User: The target is the sulphur carrier protein from Vibrio tapetis: MSIEIVINGKPVALTGVLLVEEMLEKLELSSSGCALAINGDIIPRGQWRDVSVNQGDEISLFQAIAGG

The starting nanobody, numbered sequentially along its chain, is: QVQLVESGGGLVQTGGSLRLSCAASGRTFSIKIMGWFRQAPGKEREFVSSITRDGVFMFYANSVKGRFTISRDNAKNTVYLQMNSLKAEDTAVYYCAAPRRILFFDDDPDEYNYWGQGTQVTVSS

Here is the predicted structure of the unmutated complex.
């Protein structure tokens, strides 16, 4: 039913499997210029519609400029 | 324009369970995420958990994962925090909160502008 992943070191539960593009859209990040890695592998923006977020994935989200 | 009211706090023994409720009223259409913070005496307010309006994403502090579950009932504009396996360090005033805008991963209480008055949770052995 729900899957459990880790985003930037924080536990996240989400409903069902999402494509990366869908995840970013629902988090309102698709226009923010962010970059993304899953399990250490950088996922280029052109592949976001083809890659799924799956149980146990470790996701790193970051922007080109570091800081909070 | 938005009011948040917590309920469900109380005294419970270590290992016990408690369910907190946060009812939202007013112009709630602008609230896209709601969550919980807690504050123990002499400590700063810390993030506990949050859930998006559509219920697709549920965020947890590392200290509560596996023990606390956040959920929502959209018909009642209410968010719940189910707290299981309670420990003494969970003793705190629990606050329901919502940010001014959708904020991914924001555990900074200064980014939140809607707050409830708090409900006391006390865990004793």
């Amino acid at each position: 039913m729900s899957i459990e992943i880790v985003i930037n070191g924080k536990p996240v539960a989400l409903t069902g499997v999402l494509l990366v593009e869908e995840m970013l859209e629902k988090l309102e990040l698709s226009s923010s210029g962010c970059a993304l890695a899953i399990n250490g592998d950088i996922i280029p923006r052109g592949q976001w519609r083809d890659v799924s977020v799956n149980q146990g994935d470790e996701i790193s989200l970051f922007q080109a400029i570091a800081g909070g | 324009q938005v009011q948040l009211v917590e309920s469900g706090g109380g005294l419970v023994q270590t290992g016990g369970s408690l369910r907190l409720s946060c009812a939202a009223s007013g112009r709630t259409f602008s609230i896209k995420i709601m969550g919980w913070f807690r504050q123990a005496p002499g400590k700063e307010r810390e993030f506990v958990s949050s859930i998006t309006r559509d219920g697709v994403f549920m965020f947890y502090a590392n200290s509560v994962k596996g023990r606390f579950t956040i959920s929502r009932d959209n018909a009642k504009n209410t968010v719940y925090l189910q707290m299981n396996s309670l420990k003494a360090e969970d003793t705190a005033v629990y606050y329901c909160a919502a940010p001014r805008r959708i904020l991914f991963f924001d555990d900074d209480p200064d980014e939140y502008n809607y707050w409830g008055q708090g409900t006391q949770v006390t865990v004793s052995s």

Expert: All the structures and outcomes here are model-based predictions, and none has been tested by experiment.

User: The first step puts tryptophan in place of Lys32, in the nanobody's CDR1. What happens?

Expert: The variant is a poorer predicted binder, so the starting design remains the template. Lys32 packs against the target's Glu28 and forms a salt bridge with it. Tryptophan is bulky and uncharged and cannot make that bridge, which may be why no reliable pose emerges.

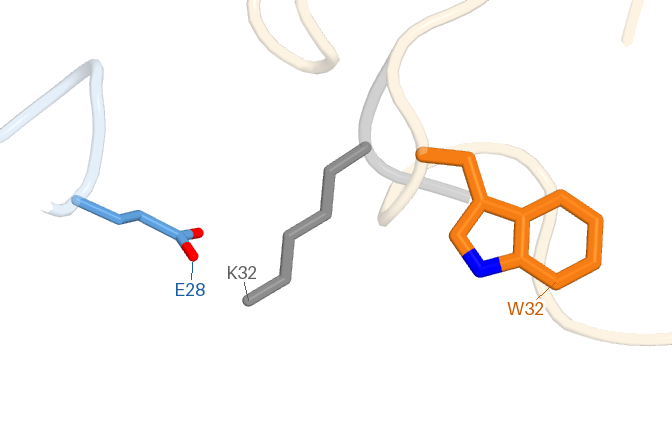
Tryptophan in place of Lys32 near Glu28, with the old side chain gray, the new one orange and target residues blue. These views use one predicted model apiece and draw its polar contacts as dashes; the text follows the consensus of the predictions, so the two can differ.

User: What about three changes in CDR2: tryptophan in place of both Phe57 and Met58, and valine in place of Phe59?

Expert: This is a poorer predicted binder, with no dependable pose. In the template, Phe57 lies against the target's Leu14, Leu18, Met23, Lys26 and Leu27. Met58 pairs backbones with the target's Ala13, and Phe59 rests on its Val12. The tryptophans may crowd this patch, but no single change can be blamed.

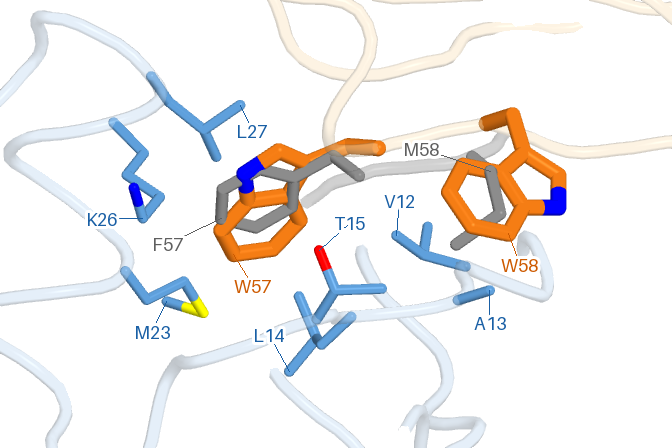
Tryptophans in place of Phe57 and Met58, with target residues Val12 to Thr15, Met23, Lys26 and Leu27.

User: And proline in place of Val56, in the same loop?

Expert: That gives a poorer predicted binder, and its placement is uncertain. Val56 makes a backbone hydrogen bond with the target's Thr15 and touches its Lys26. Proline lacks an amide hydrogen and restricts the backbone, so it probably disrupts this strand-like pairing.

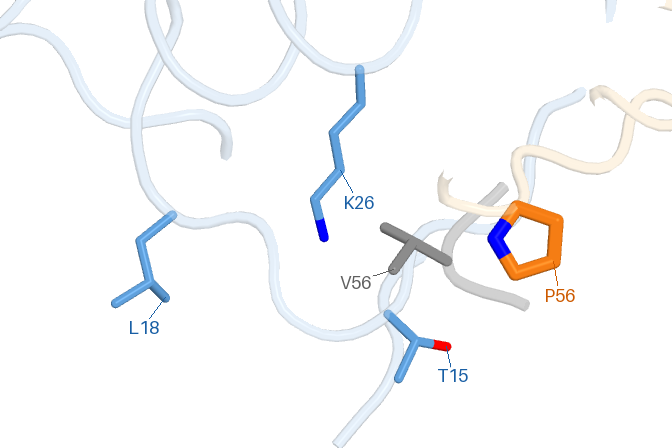
Proline in place of Val56, beside the target's Thr15, Leu18 and Lys26.

User: Next comes isoleucine in place of Phe57, with valine in place of Ile102 in CDR3.

Expert: The result is a much better predicted binder and becomes the template. Ile57 meets the same target residues as the ring did, while Val102 only grazes the target's Leu27 and Glu28. Elsewhere, the binder's Phe47 and Phe59 reach the target's Lys10 and Val56 reaches its Leu18, though Phe105 leaves its Ile7. The smaller side chains may let the nanobody settle more closely, but this step cannot divide the credit.

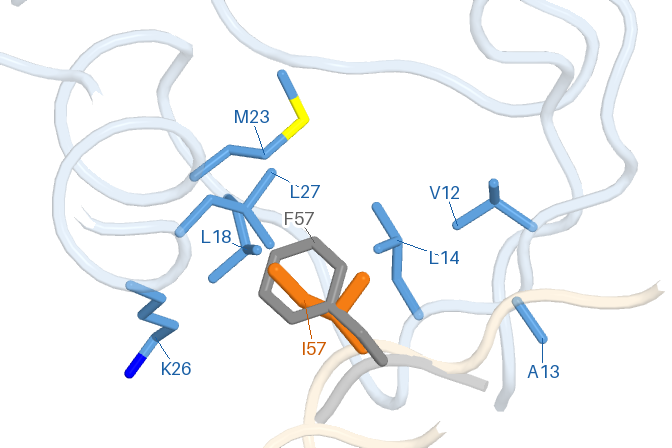
Isoleucine in place of Phe57, among the target's Leu14, Leu18, Met23, Lys26 and Leu27.

User: Suppose glutamate goes in place of Asp54 in CDR2, and isoleucine returns in place of Val102?

Expert: The pair makes a poorer predicted binder. Ile102 packs on the target's Glu28 again, but Glu54 loses the salt bridge that aspartate makes with the target's Lys26. Ile57 also slips off Lys26, and Met58 off the target's Leu14. Keeping the charge may not be enough if the side chain is too long, though either change could be responsible.

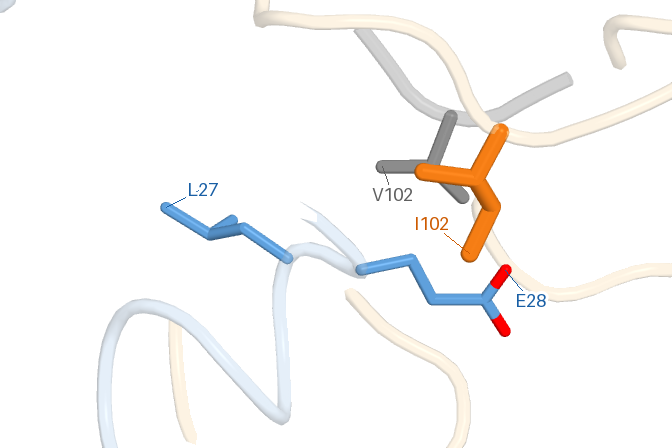
Isoleucine in place of Val102, next to the target's Leu27 and Glu28.

User: What does proline in place of Leu103, in CDR3, do?

Expert: It yields a better predicted binder, which is the new template. Neither residue contacts the target steadily, but neighbouring Val102 now packs on the target's Glu28. The benefit is probably indirect, with proline holding the loop in a useful shape.

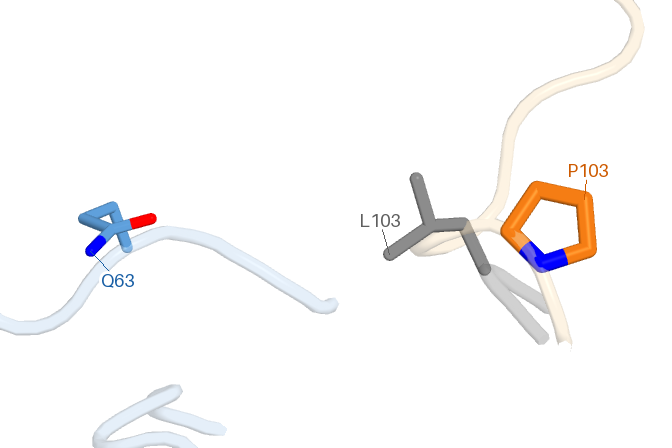
Proline in place of Leu103, shown with the target's Gln63.

User: Now phenylalanine in place of Ile33 in CDR1, with glutamate in place of Phe105 and proline in place of Asp106 in CDR3?

Expert: Together they make a better predicted binder, and all three enter the template. Position 33 has no lasting target contact before or after. Glu105 gives up the ring's contact with the target's Asn8, while Pro106 packs on the target's Lys10, a contact aspartate lacked. That packing or a stiffer loop could help, but the contributions cannot be separated.

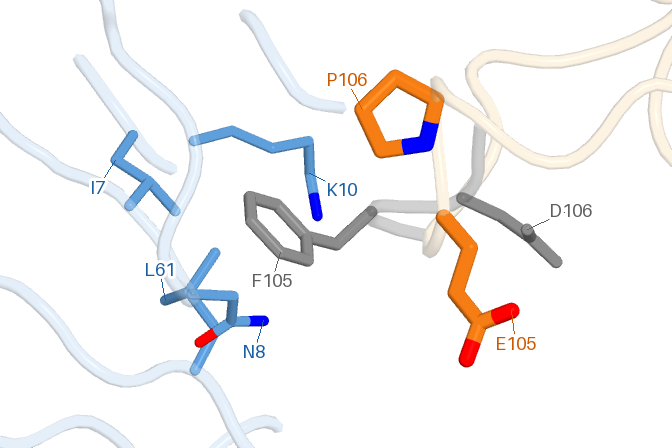
Glutamate in place of Phe105 and proline in place of Asp106, near the target's Ile7, Asn8, Lys10 and Leu61.

User: How about serine in place of Val56 and histidine in place of Phe104 in CDR3?

Expert: This one is a poorer predicted binder. Ser56 keeps the backbone bond to the target's Thr15 but loses its Leu18. Phe104 covers the target's Leu29, Leu61, Phe62 and Gln63, whereas histidine just brushes Leu29 and Gln63, and Pro106 comes away from the target's Lys10. A smaller, more polar ring plausibly suits this largely hydrophobic patch less well, although serine may contribute.

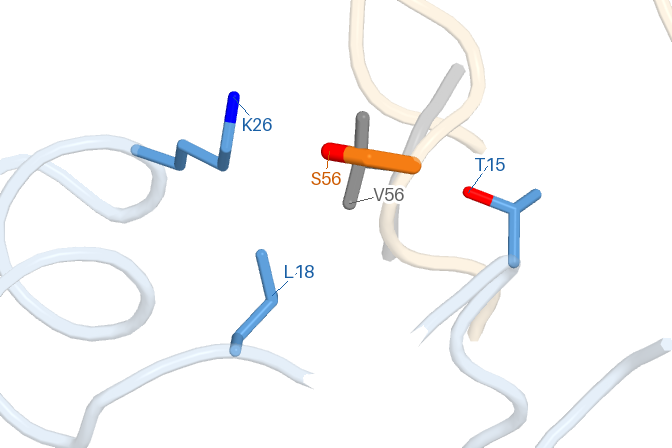
Serine in place of Val56, with the target's Thr15, Leu18 and Lys26.

User: And arginine in place of Lys32, with alanine in place of Val56?

Expert: It is about as good a predicted binder, and the template stays. Arg32 keeps the salt bridge to the target's Glu28 and packs against it, though Val102 loses a backbone hydrogen bond to that residue. Ala56 retains the bond to the target's Thr15 but not the contact with its Leu18. Unless the changes offset each other, charge at 32 and backbone pairing at 56 seem to matter more than the exact side chains.

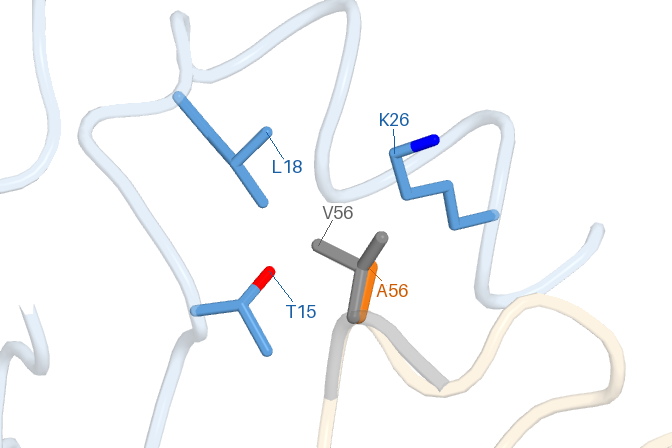
Alanine in place of Val56, alongside the target's Thr15, Leu18 and Lys26.

User: What follows from serine in place of Arg101 and tyrosine in place of Phe104, both in CDR3?

Expert: A poorer predicted binder. Position 101 hardly touches the target's Glu28 either way. Tyr104 keeps the target's Leu29 and Gln63 and gains a hydrogen bond to the Gln63 backbone, but loses Leu61 and Phe62. The new bond may not repay the lost hydrophobic packing, though removing arginine's charge could matter too.

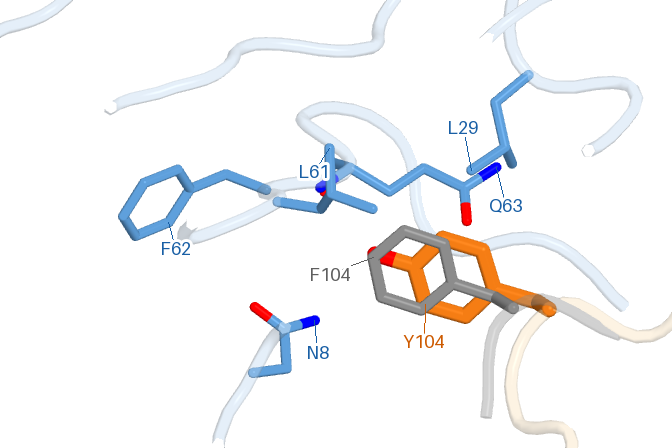
Tyrosine in place of Phe104, with the target's Leu29, Leu61, Phe62 and Gln63.

User: What about aspartate in place of Phe59, on its own?

Expert: That is a much poorer predicted binder, with no convincing pose. In the current template, Phe59 sits against the target's Ile7, Val12 and Leu27. Aspartate removes the ring and offers a charge to these nonpolar side chains, which probably makes burial costly.

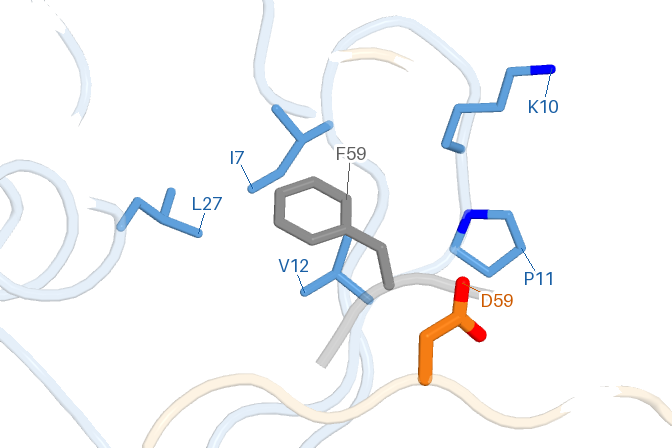
Aspartate in place of Phe59, facing the target's Ile7, Val12 and Leu27.

User: Then tyrosine in place of Asp54 and valine in place of Ile57?

Expert: The combination is a far poorer predicted binder. Tyr54 makes no stable contact, so the salt bridge to the target's Lys26 is gone. Val57 still reaches the target's Leu14 and Leu27 but not Leu18, Met23 or Lys26, suggesting it is too short to fill the site. Val102 also loses its backbone bond to the target's Glu28. Both changes may share the blame.

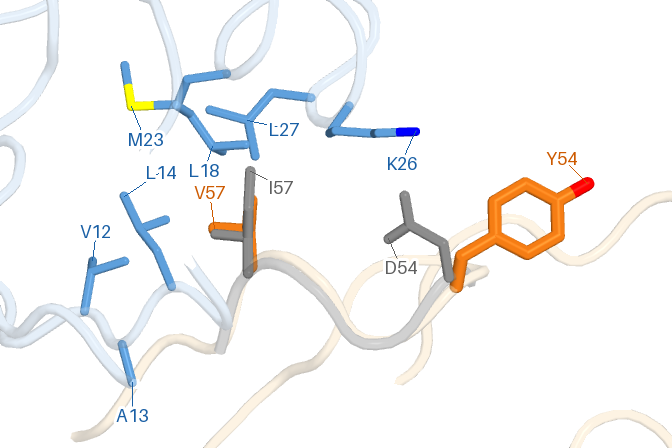
Valine in place of Ile57 and tyrosine in place of Asp54, near the target's Leu14, Leu18, Met23, Lys26 and Leu27.

User: Consider isoleucine in place of Asp54, tryptophan in place of Phe59 and valine in place of Phe104.

Expert: The variant is a much poorer predicted binder and has no trustworthy pose. It removes the charge facing the target's Lys26, enlarges the ring against its Ile7, Val12 and Leu27, and shrinks the side chain covering its Leu29 and Leu61. Any of these could do harm.

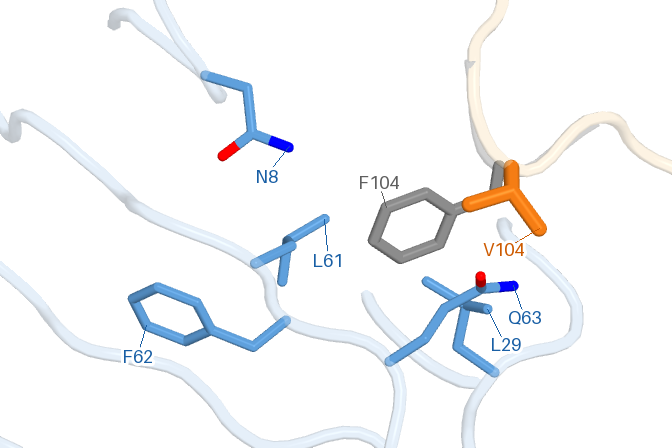
Valine in place of Phe104, laid onto the template's pose near the target's Leu29, Leu61, Phe62 and Gln63.

User: How does valine in place of Thr52, in CDR2, fare?

Expert: It is an equally good predicted binder, more or less, and is not carried forward. The two similarly shaped residues only skim the target's Lys26 and Leu27, so the hydroxyl seems dispensable. Val56 loses the target's Leu18 at no evident cost.

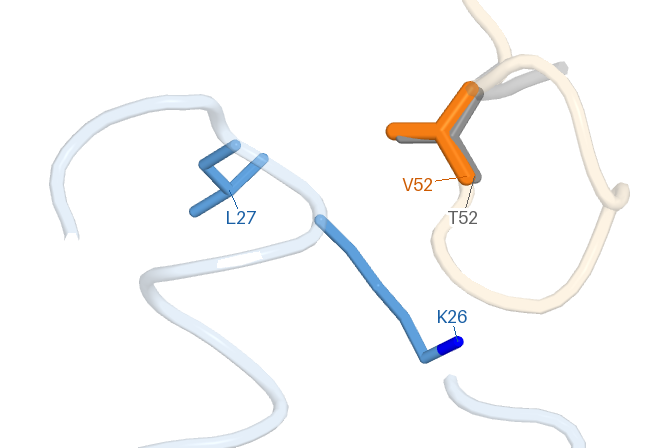
Valine in place of Thr52, close to the target's Lys26 and Leu27.

User: And phenylalanine back in place of Ile57?

Expert: This single change gives a much poorer predicted binder. The ring touches the same target residues as isoleucine, while Val56 loses the target's Leu18 and Met58 its Leu14. Those contacts hardly explain so large a drop, but the ring may fit less snugly. The result suggests that Ile57 drove much of the earlier gain with Val102.

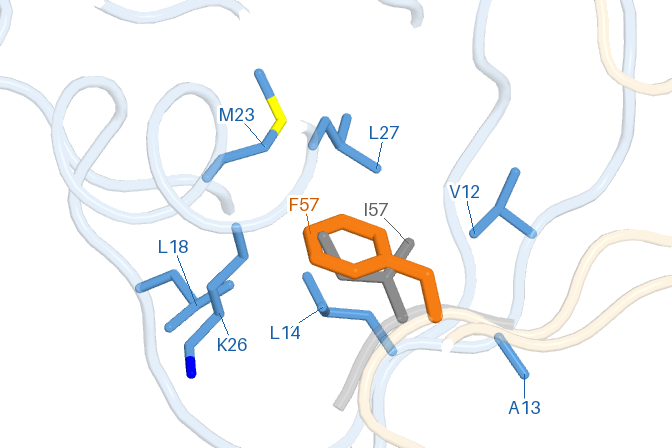
Phenylalanine in place of Ile57, among the target's Leu14, Leu18, Met23, Lys26 and Leu27.

User: What about tyrosine in place of Phe59, leucine in place of Phe104 and glutamine in place of Pro106?

Expert: They produce a far poorer predicted binder. Tyr59 keeps the target's Val12 and Leu27 but trades Ile7 for Lys10. Leu104 holds only Gln63 of its target patch, and Val102 loses its backbone bond to the target's Glu28. Gln106 still packs on the target's Lys10. Thinner hydrophobic packing is a likely cause, though no change is isolated.

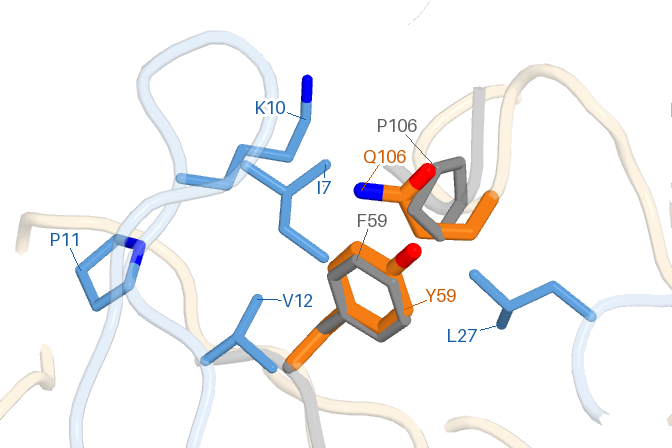
Tyrosine in place of Phe59 and glutamine in place of Pro106, near the target's Ile7, Lys10, Val12 and Leu27.

User: Which design is best overall?

Expert: The template carrying Phe33, Ile57, Val102, Pro103, Glu105 and Pro106. It is a much better predicted binder than the starting design, with a confidently modelled interface.

Its sequence is: QVQLVESGGGLVQTGGSLRLSCAASGRTFSIKFMGWFRQAPGKEREFVSSITRDGVIMFYANSVKGRFTISRDNAKNTVYLQMNSLKAEDTAVYYCAAPRRVPFEPDDPDEYNYWGQGTQVTVSS

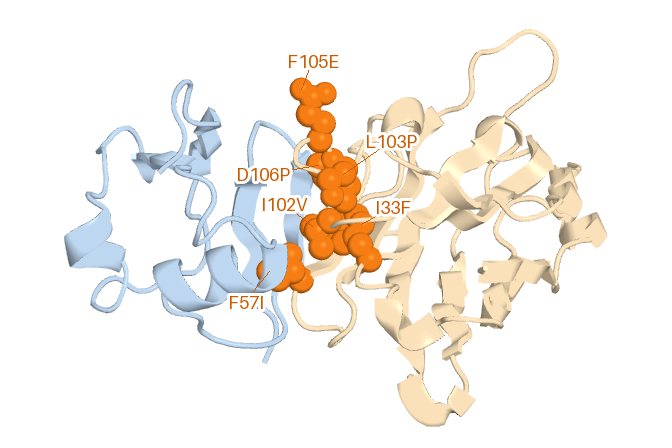
The final complex, with the target pale blue, the binder pale orange and the side chains that differ from the start as orange spheres.

User: So what does this target want from a binder?

Expert: The predictions favor a strand-like backbone pairing, in which the binder's Val56, Met58 and Tyr60 bond to the target's Thr15, Ala13 and Pro11. Position 56 appears to tolerate alanine but not proline.

They also favor closely fitted hydrophobic side chains. Isoleucine suits position 57, against the target's Leu14, Leu18, Met23 and Leu27. Phenylalanine suits 59, against its Ile7, Val12 and Leu27, and 104, against its Leu29, Leu61 and Phe62. The clearest things to avoid are phenylalanine at 57 and aspartate at 59. Every replacement of Phe104 also fares worse, though always alongside other changes.

Around this core, the predictions favor complementary charges: lysine or arginine at 32 for the target's Glu28, and aspartate at 54 for its Lys26. Asp107 bridges to the target's Lys10, but is never varied. In CDR3, they favor proline at 103, probably for loop shape, and less certainly Val102 against the target's Leu27 and Glu28 and Pro106 against its Lys10.